Student: The target is a 4'-phosphopantetheinyl transferase domain-containing protein from Clavibacter michiganensis.

Target sequence: MLPEGCGLSVSISHTDTWIAVAVSSSPSCGVDVQSPVDPARFPPVILESFLPPGWIGHLDRGPDPTRRFTRMWASVEAGLKWHGTGFAVGVDALAWRTDGRGSSVTDPATGRSARILVHDLDDGSALAFATAPCAPHEVEVGTLRDRLRLPDETPRSPASPTLPGRGTP

Starting minibinder: MSSRWLVRDFVLRRVSPDIRIGTWTAENLETGERRPILLVFDDRPIPDAAIRRIAALFEEIFRRKNGEGIDELDPEELEAIRRLAR

The two are predicted to dock like this:
Amino acid sequence: MLPEGCGLSVSISHTDTWIAVAVSSSPSCGVDVQSPVDPARFPPVILESFLPPGWIGHLDRGPDPTRRFTRMWASVEAGLKWHGTGFAVGVDALAWRTDGRGSSVTDPATGRSARILVHDLDDGSALAFATAPCAPHEVEVGTLRDRLRLPDETPRSPASPTLPGRGTP
Amino acid sequence: MSSRWLVRDFVLRRVSPDIRIGTWTAENLETGERRPILLVFDDRPIPDAAIRRIAALFEEIFRRKNGEGIDELDPEELEAIRRLAR
């Protein structure tokens, strides 16, 4: 039986500067882009409410607590979006791990999990992306560069959303 | 006349074994406002044609919304993106 309907999952996040759109062939994904957040601006009890148990202790382990907190916050938000229940589940209902390079989240009720990958952006923002663990396969290495050419004189009326369909070799 | 947005300068980079990031710039030609659009993928293949279709959809959304409310997609817009994966 072939699947019907959507073949992609989508998650969207934004700051005043960035718009992030995550697209995955997995059934769900989550993305969060987060402007720098200085943890010193918050009482510790508030910081603890945002983070999984034990994560706040990592803020004292090296330079740049703003960067590290921002990455943690973005990771939690991305994981919650991947889970799809939003605020109703809360951080405490899921099992979280971190190892300094990235994180993971597991729903103990279903056994489903996501890995959470984080990338620093040029302005100090953090981009976190939660997606299901990759199936075993060969990882392709490379870059794809492509300049999308859109007409400068495109009429202001909505053109047909006919995709450019530019599969032209 | 209303604002004119262009989506341009797409660059796709693999930033780790597991993440590819495509970057566009949406630029309002009247005000000079620039909004980077990050298109983020895991290590699973997504055809280049689907990536191009997503870009075209965002160009249309920016034009239609004149840059306002671009941080949330309508259910119809979200469904349109989901359909592009075929």

Tutor: All structures and outcomes here are computed, not measured.

Student: Would I19T/D42I/R44V leave predicted binding unaffected?

Tutor: No, it rises, and this mutant becomes the baseline. Binder position 19 moves from target L117 to F129. In the binder's fourth strand, D42 hydrogen-bonds to target S24 and T131, whereas I42 bonds through its backbone to V23 and S24. In the following loop, V44 trades arginine's hydrogen bonds for contact with target V23 and S24. Nonpolar, strand-favoring residues may suit this stretch, but the three mutations come together and the pose shifts.

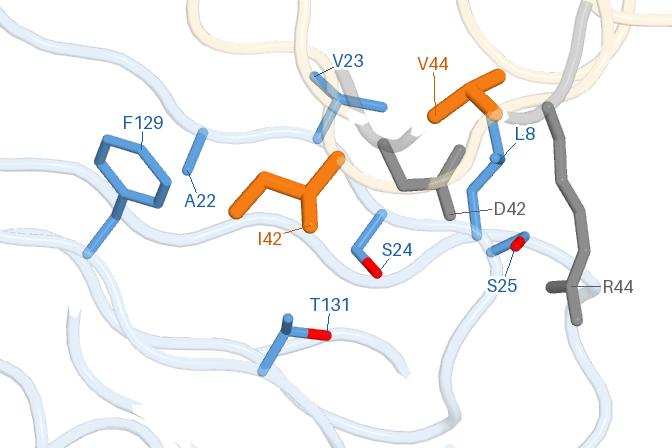
D42I and R44V near target V23, S24, F129 and T131, with old side chains gray, new ones orange and target residues blue. These views use one predicted model apiece and draw its polar contacts as dashes; the text follows the consensus of the predictions, so the two can differ.

Student: Would I regret ordering T23I/L39Y?

Tutor: Probably; predicted binding gets much worse. Binder position 23, in the third strand, goes from grazing target L150 and P151 to grazing R147. Y39 meets target V21, as leucine does. The binder shifts, perhaps to accommodate the larger ring, though either mutation could be responsible.

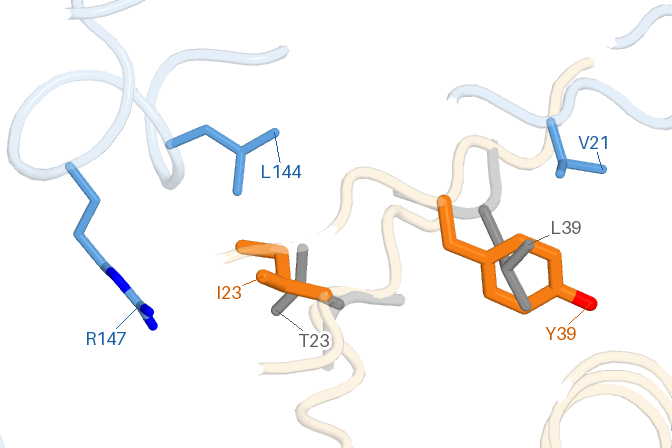
T23I and L39Y with target V21, L144 and R147.

Student: Is V11A/L38G predicted to bind more strongly?

Tutor: No, far more weakly. Binder V11 has only a faint contact with target P151 to lose. Binder L38, however, lies against target W18, A20, L121 and L127, and its backbone pairs with I19 and V21. Glycine keeps just glancing contacts. Stripping that hydrophobic anchor is the likelier cause.

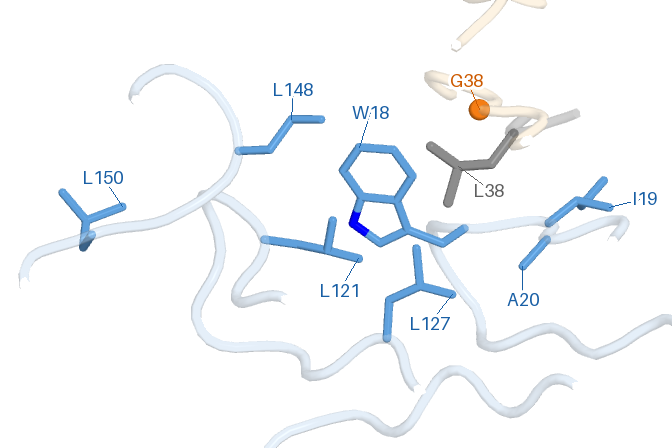
L38G with target W18, A20, L121 and L127.

Student: Is it true that P17R/I42Y leaves binding unaffected?

Tutor: No, predicted binding drops sharply. Binder loop position 17 has no steady target contact either way. Y42 keeps target V23, F129 and T131 and reaches L117, but loses the backbone bond to S24 as the pose shifts. The ring may be too bulky, or losing proline may loosen the loop.

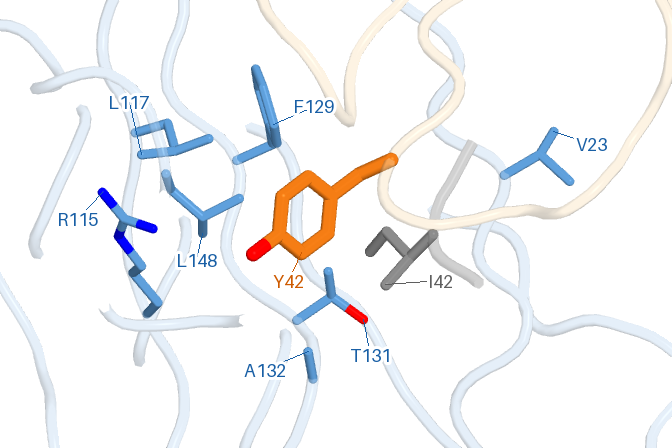
I42Y with target V23, L117, F129 and T131.

Student: Would I regret ordering F58Y?

Tutor: Probably; predicted binding gets worse. Both rings reach from the binder's first helix to target V21, though the pose shifts. Tyrosine adds only a hydroxyl, which may be costly to bury beside a nonpolar side chain.

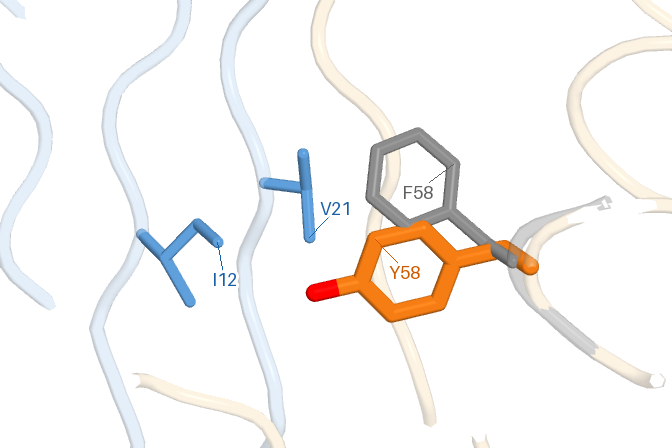
F58Y with target I12 and V21.

Student: Is F62Q/I81L expected to bind more strongly?

Tutor: No, much more weakly, and the model cannot place the binder reliably. In the baseline, F62 of the first helix covers target I19, while I81 of the second just brushes target L8. Replacing an aromatic ring with polar glutamine is the more drastic change, but its effect isn't isolated.

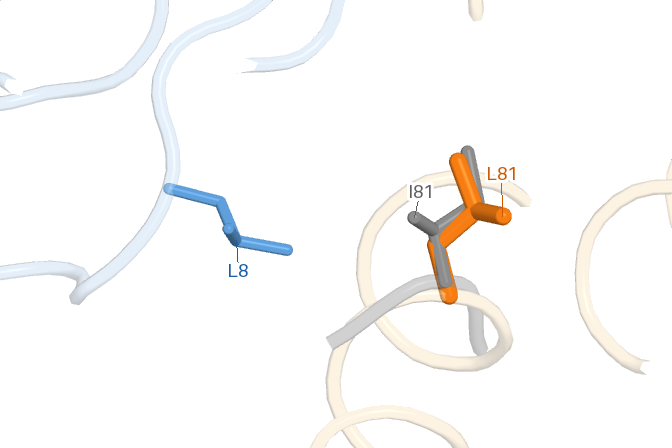
I81L beside target L8, with the mutant laid onto the baseline's pose.

Student: Does D71S/E72N/L73R leave binding as it is?

Tutor: No, predicted binding falls steeply, again without a trustworthy pose. In the baseline's loop, D71 hydrogen-bonds to target H14, E72 skims I12, and L73 rests against I12. The mutant removes two negative charges and puts a positive one at a hydrophobic contact; any of these could matter.

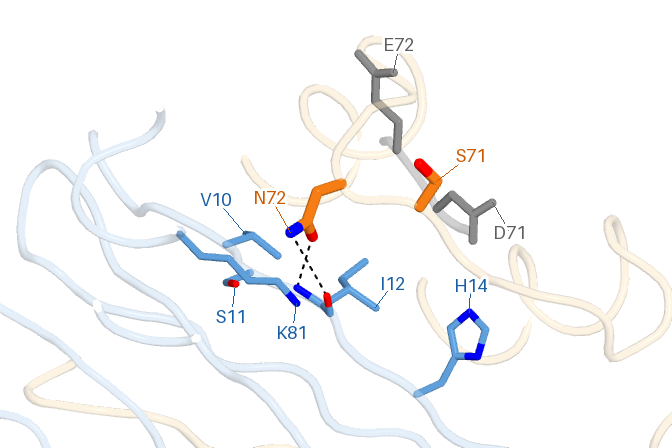
D71S and E72N near target I12 and H14.

Student: Would I regret ordering P36I/G69D?

Tutor: No, predicted binding improves, making this the new baseline. Binder I36 keeps proline's contacts with target T17 and W18 and its backbone bond to I19, loses L150, and adds a backbone bond to T17. Unlike proline, isoleucine has an amide hydrogen to donate, which plausibly extends the strand pairing. Binder D69 also hydrogen-bonds to target H14, where glycine makes no steady contact. Either mutation could supply the gain.

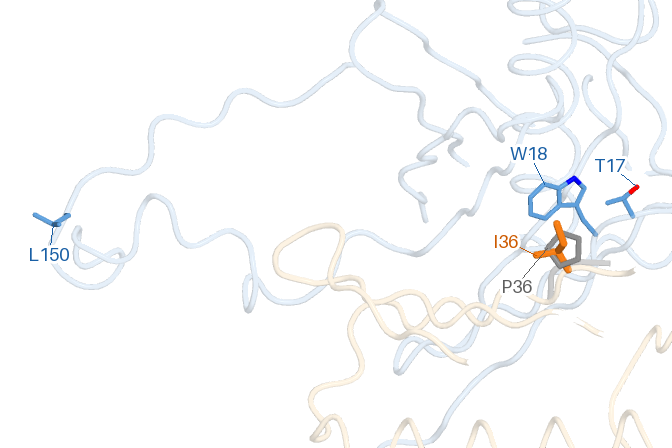
P36I with target T17, W18 and L150.

Student: Is V44R predicted to bind more strongly?

Tutor: No, far more weakly. Restoring the binder's original arginine exchanges contacts with target L8, V23 and S24 for one with S25. The pose shifts, and binder D43 gains hydrogen bonds while D69 loses target H14. A compact nonpolar side chain seems to suit position 44 better.

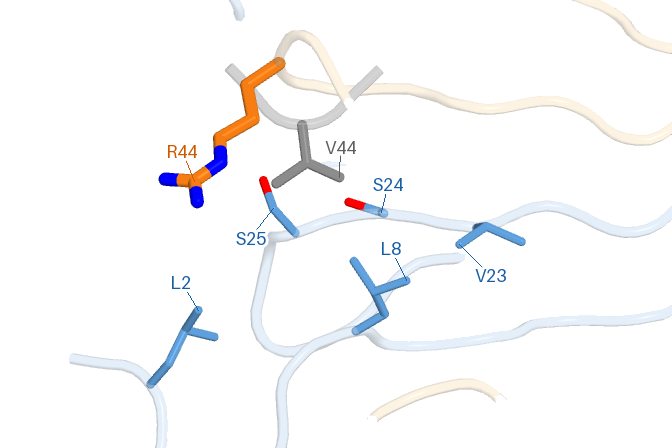
V44R with target L8, V23, S24 and S25.

Student: Would A85L leave binding unaffected?

Tutor: No, predicted binding rises, and A85L joins the baseline. At the end of the binder's second helix, alanine only grazes target M1, L2 and L8. Leucine settles against L8, and binder I81 now does too. The longer side chain probably covers that hydrophobic spot more fully.

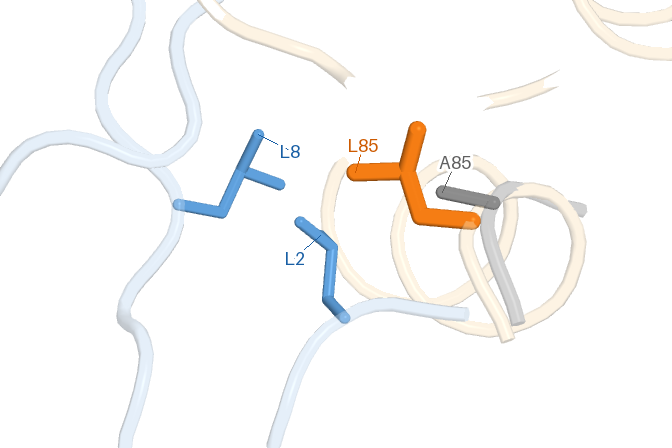
A85L with target L2 and L8.

Student: Would I regret ordering S2P/F58Y?

Tutor: Probably; predicted binding gets worse. Binder position 2 has no steady target contact before or after. F58 now touches both target V21 and V23, but tyrosine keeps only V21, and binder D69 loses target H14. That fits the earlier F58Y result.

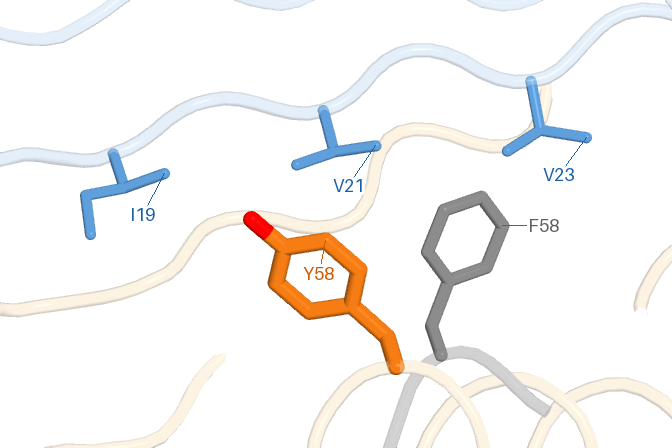
F58Y with target I19, V21 and V23.

Student: Is L57A/F58Y predicted to bind more strongly?

Tutor: No, much more weakly. Neither leucine nor alanine at binder position 57 steadily touches the target. Y58 again loses target V23, while binder D69 and L73 let go of target H14 and V10. This pair alone can't separate the two effects.

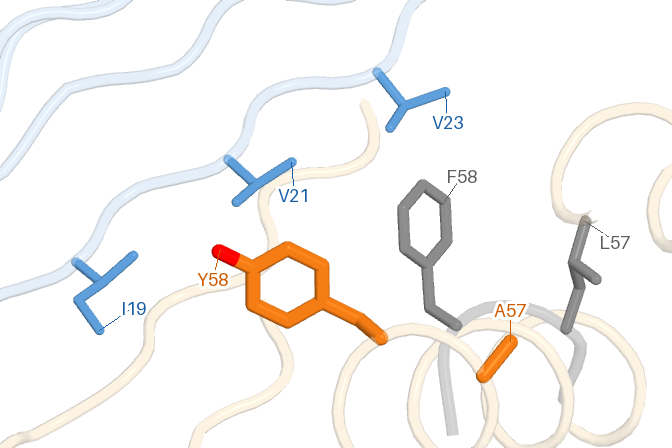
L57A and F58Y with target I19, V21 and V23.

Student: Is it true that L39F makes no difference to binding?

Tutor: No, predicted binding drops a long way. Binder F39 still meets target V21, but the binder's loop loses its D69 bond to target H14 and its L73 contact with V10. Together with the L39Y mutant, this suggests an aromatic ring crowds a space that leucine fits.

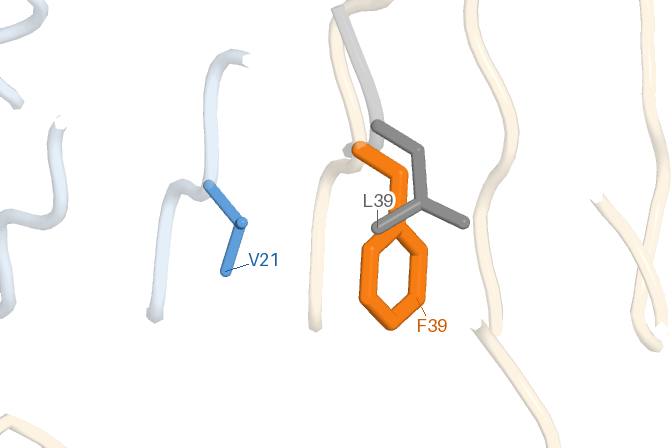
L39F beside target V21.

Student: Would I regret ordering F58Y alone on this baseline?

Tutor: Probably; predicted binding gets much worse. Binder Y58 keeps target V21 and loses V23, and both binder D69 and D71 lose their hydrogen bonds to target H14. One hydroxyl appears enough to unsettle the neighboring loop.

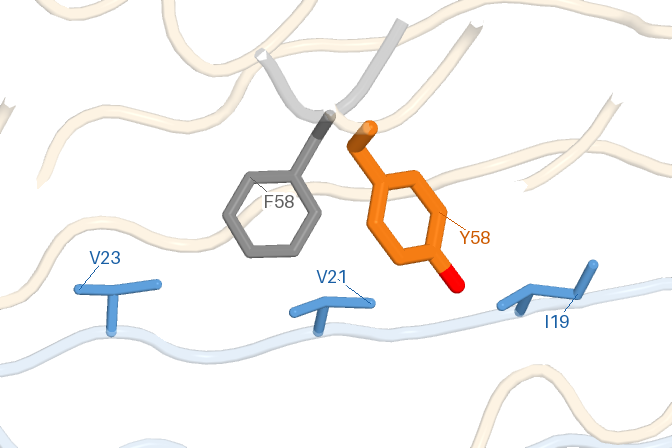
F58Y with target I19, V21 and V23.

Student: Is L39F/F58Y expected to bind more strongly?

Tutor: No, far more weakly. Both binder rings touch target V21, but position 58 loses V23, and the loop again loses target H14 and V10. Each mutation is unfavorable alone, and enlarging two side chains around the same valine brings no apparent compensation.

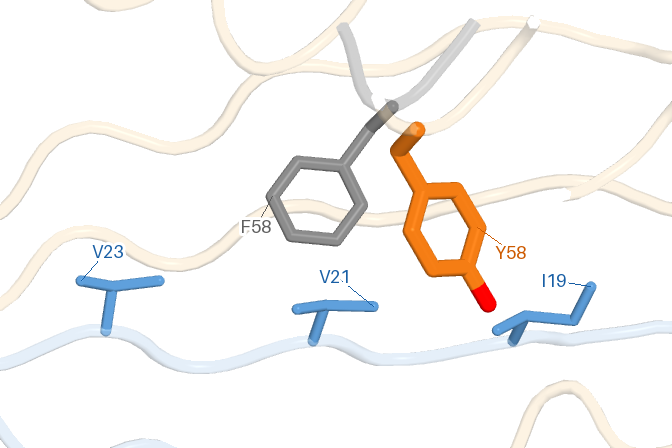
F58Y, within L39F/F58Y, with target I19, V21 and V23.

Student: Would I46L leave binding unaffected?

Tutor: Yes, predicted binding is essentially unchanged, and the baseline keeps isoleucine. Neither side chain at this binder loop position steadily contacts the target, and their similar size and chemistry probably make the swap easy to absorb.

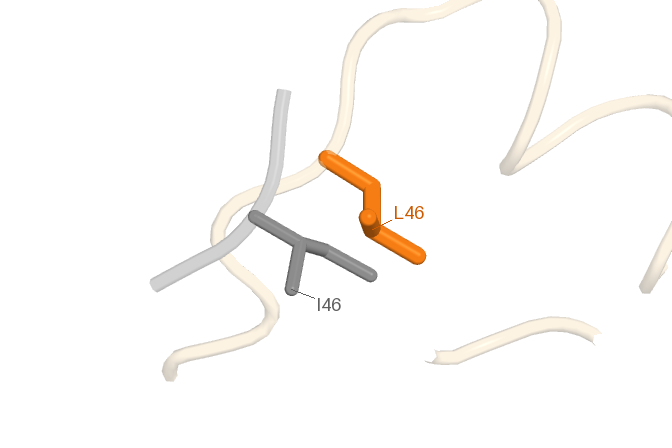
I46L, with no target residue close enough to draw.

Student: Would I regret ordering I21V?

Tutor: Probably; predicted binding gets worse. Binder I21, in the third strand, spans target L144 and L148. Valine is one carbon smaller and reaches only L148, so it likely leaves this hydrophobic patch underfilled.

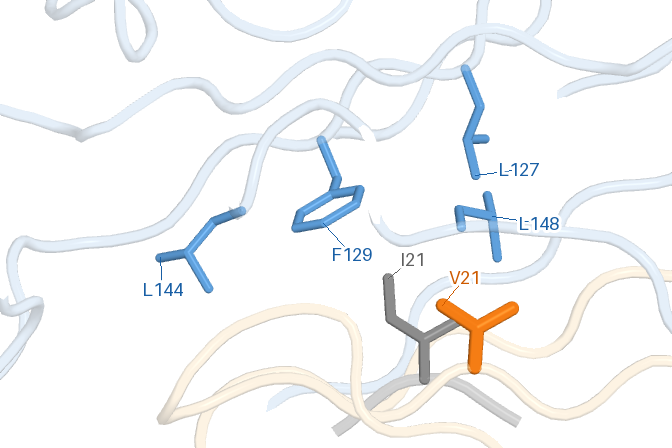
I21V with target L127, F129, L144 and L148.

Student: Is L57A predicted to bind more strongly?

Tutor: No, more weakly. Binder position 57 has no steady target contact either way, so direct contacts don't explain it. The pose shifts, and binder D69 and L73 lose target H14 and V10. Leucine may support the binder's own fold around the first helix.

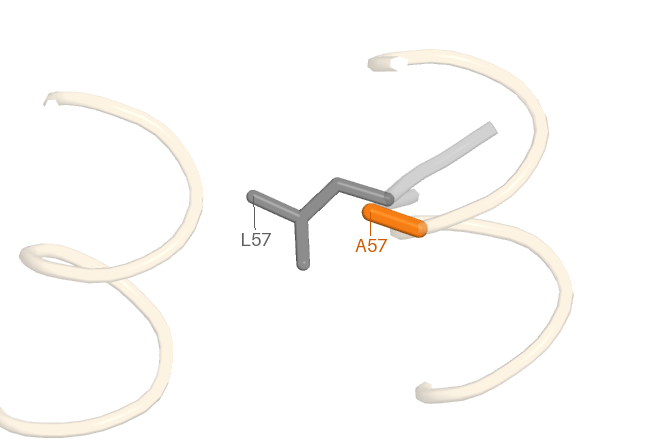
L57A, with no target residue near enough to show.

Student: Which design comes out best overall?

Tutor: The one carrying I19T/P36I/D42I/R44V/G69D/A85L. It is predicted to bind far better than the start, with a confidently modelled interface.

Final sequence: MSSRWLVRDFVLRRVSPDTRIGTWTAENLETGERRIILLVFIDVPIPDAAIRRIAALFEEIFRRKNGEDIDELDPEELEAIRRLLR

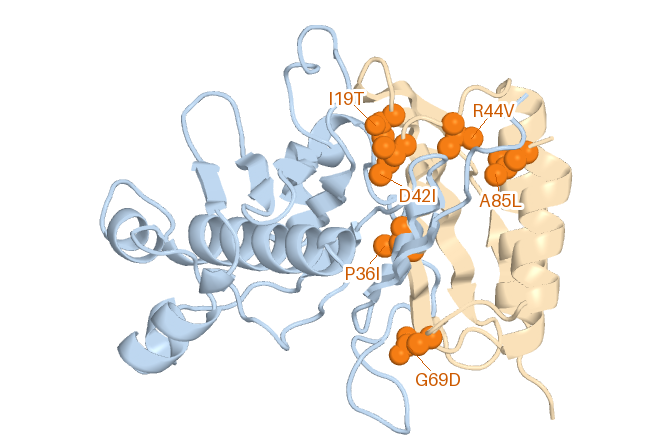
The final complex, with the target pale blue, the binder pale orange and side chains that differ from the start as orange spheres.

Student: So what does this target want from a binder?

Tutor: The predictions favor a binder strand, positions 36 to 42, whose backbone pairs with the target from T17 to V23. Along it they favor aliphatic side chains: isoleucine at 36 and 42, leucine at 38 against target W18, A20 and L127, and leucine at 39 against V21, followed by a compact valine at 44.

Around that strand, the favored binder puts F58 over target V21 and V23, F62 over I19, L73 on V10 and I12, L85 on L8, and I21 across L144 and L148. Its aspartates at 69 and 71 hydrogen-bond to target H14. The evidence is most direct for binder positions 21, 39, 44, 58 and 85, each changed alone.

The predictions argue against rings at 39, tyrosine at 58, arginine at 44, and shrinking 21 or 57, even though 57 makes no steady target contact. Less certainly, because these come with other mutations, they disfavor proline at 36, glycine at 38, tyrosine at 42, and polar replacements at 62 and 73.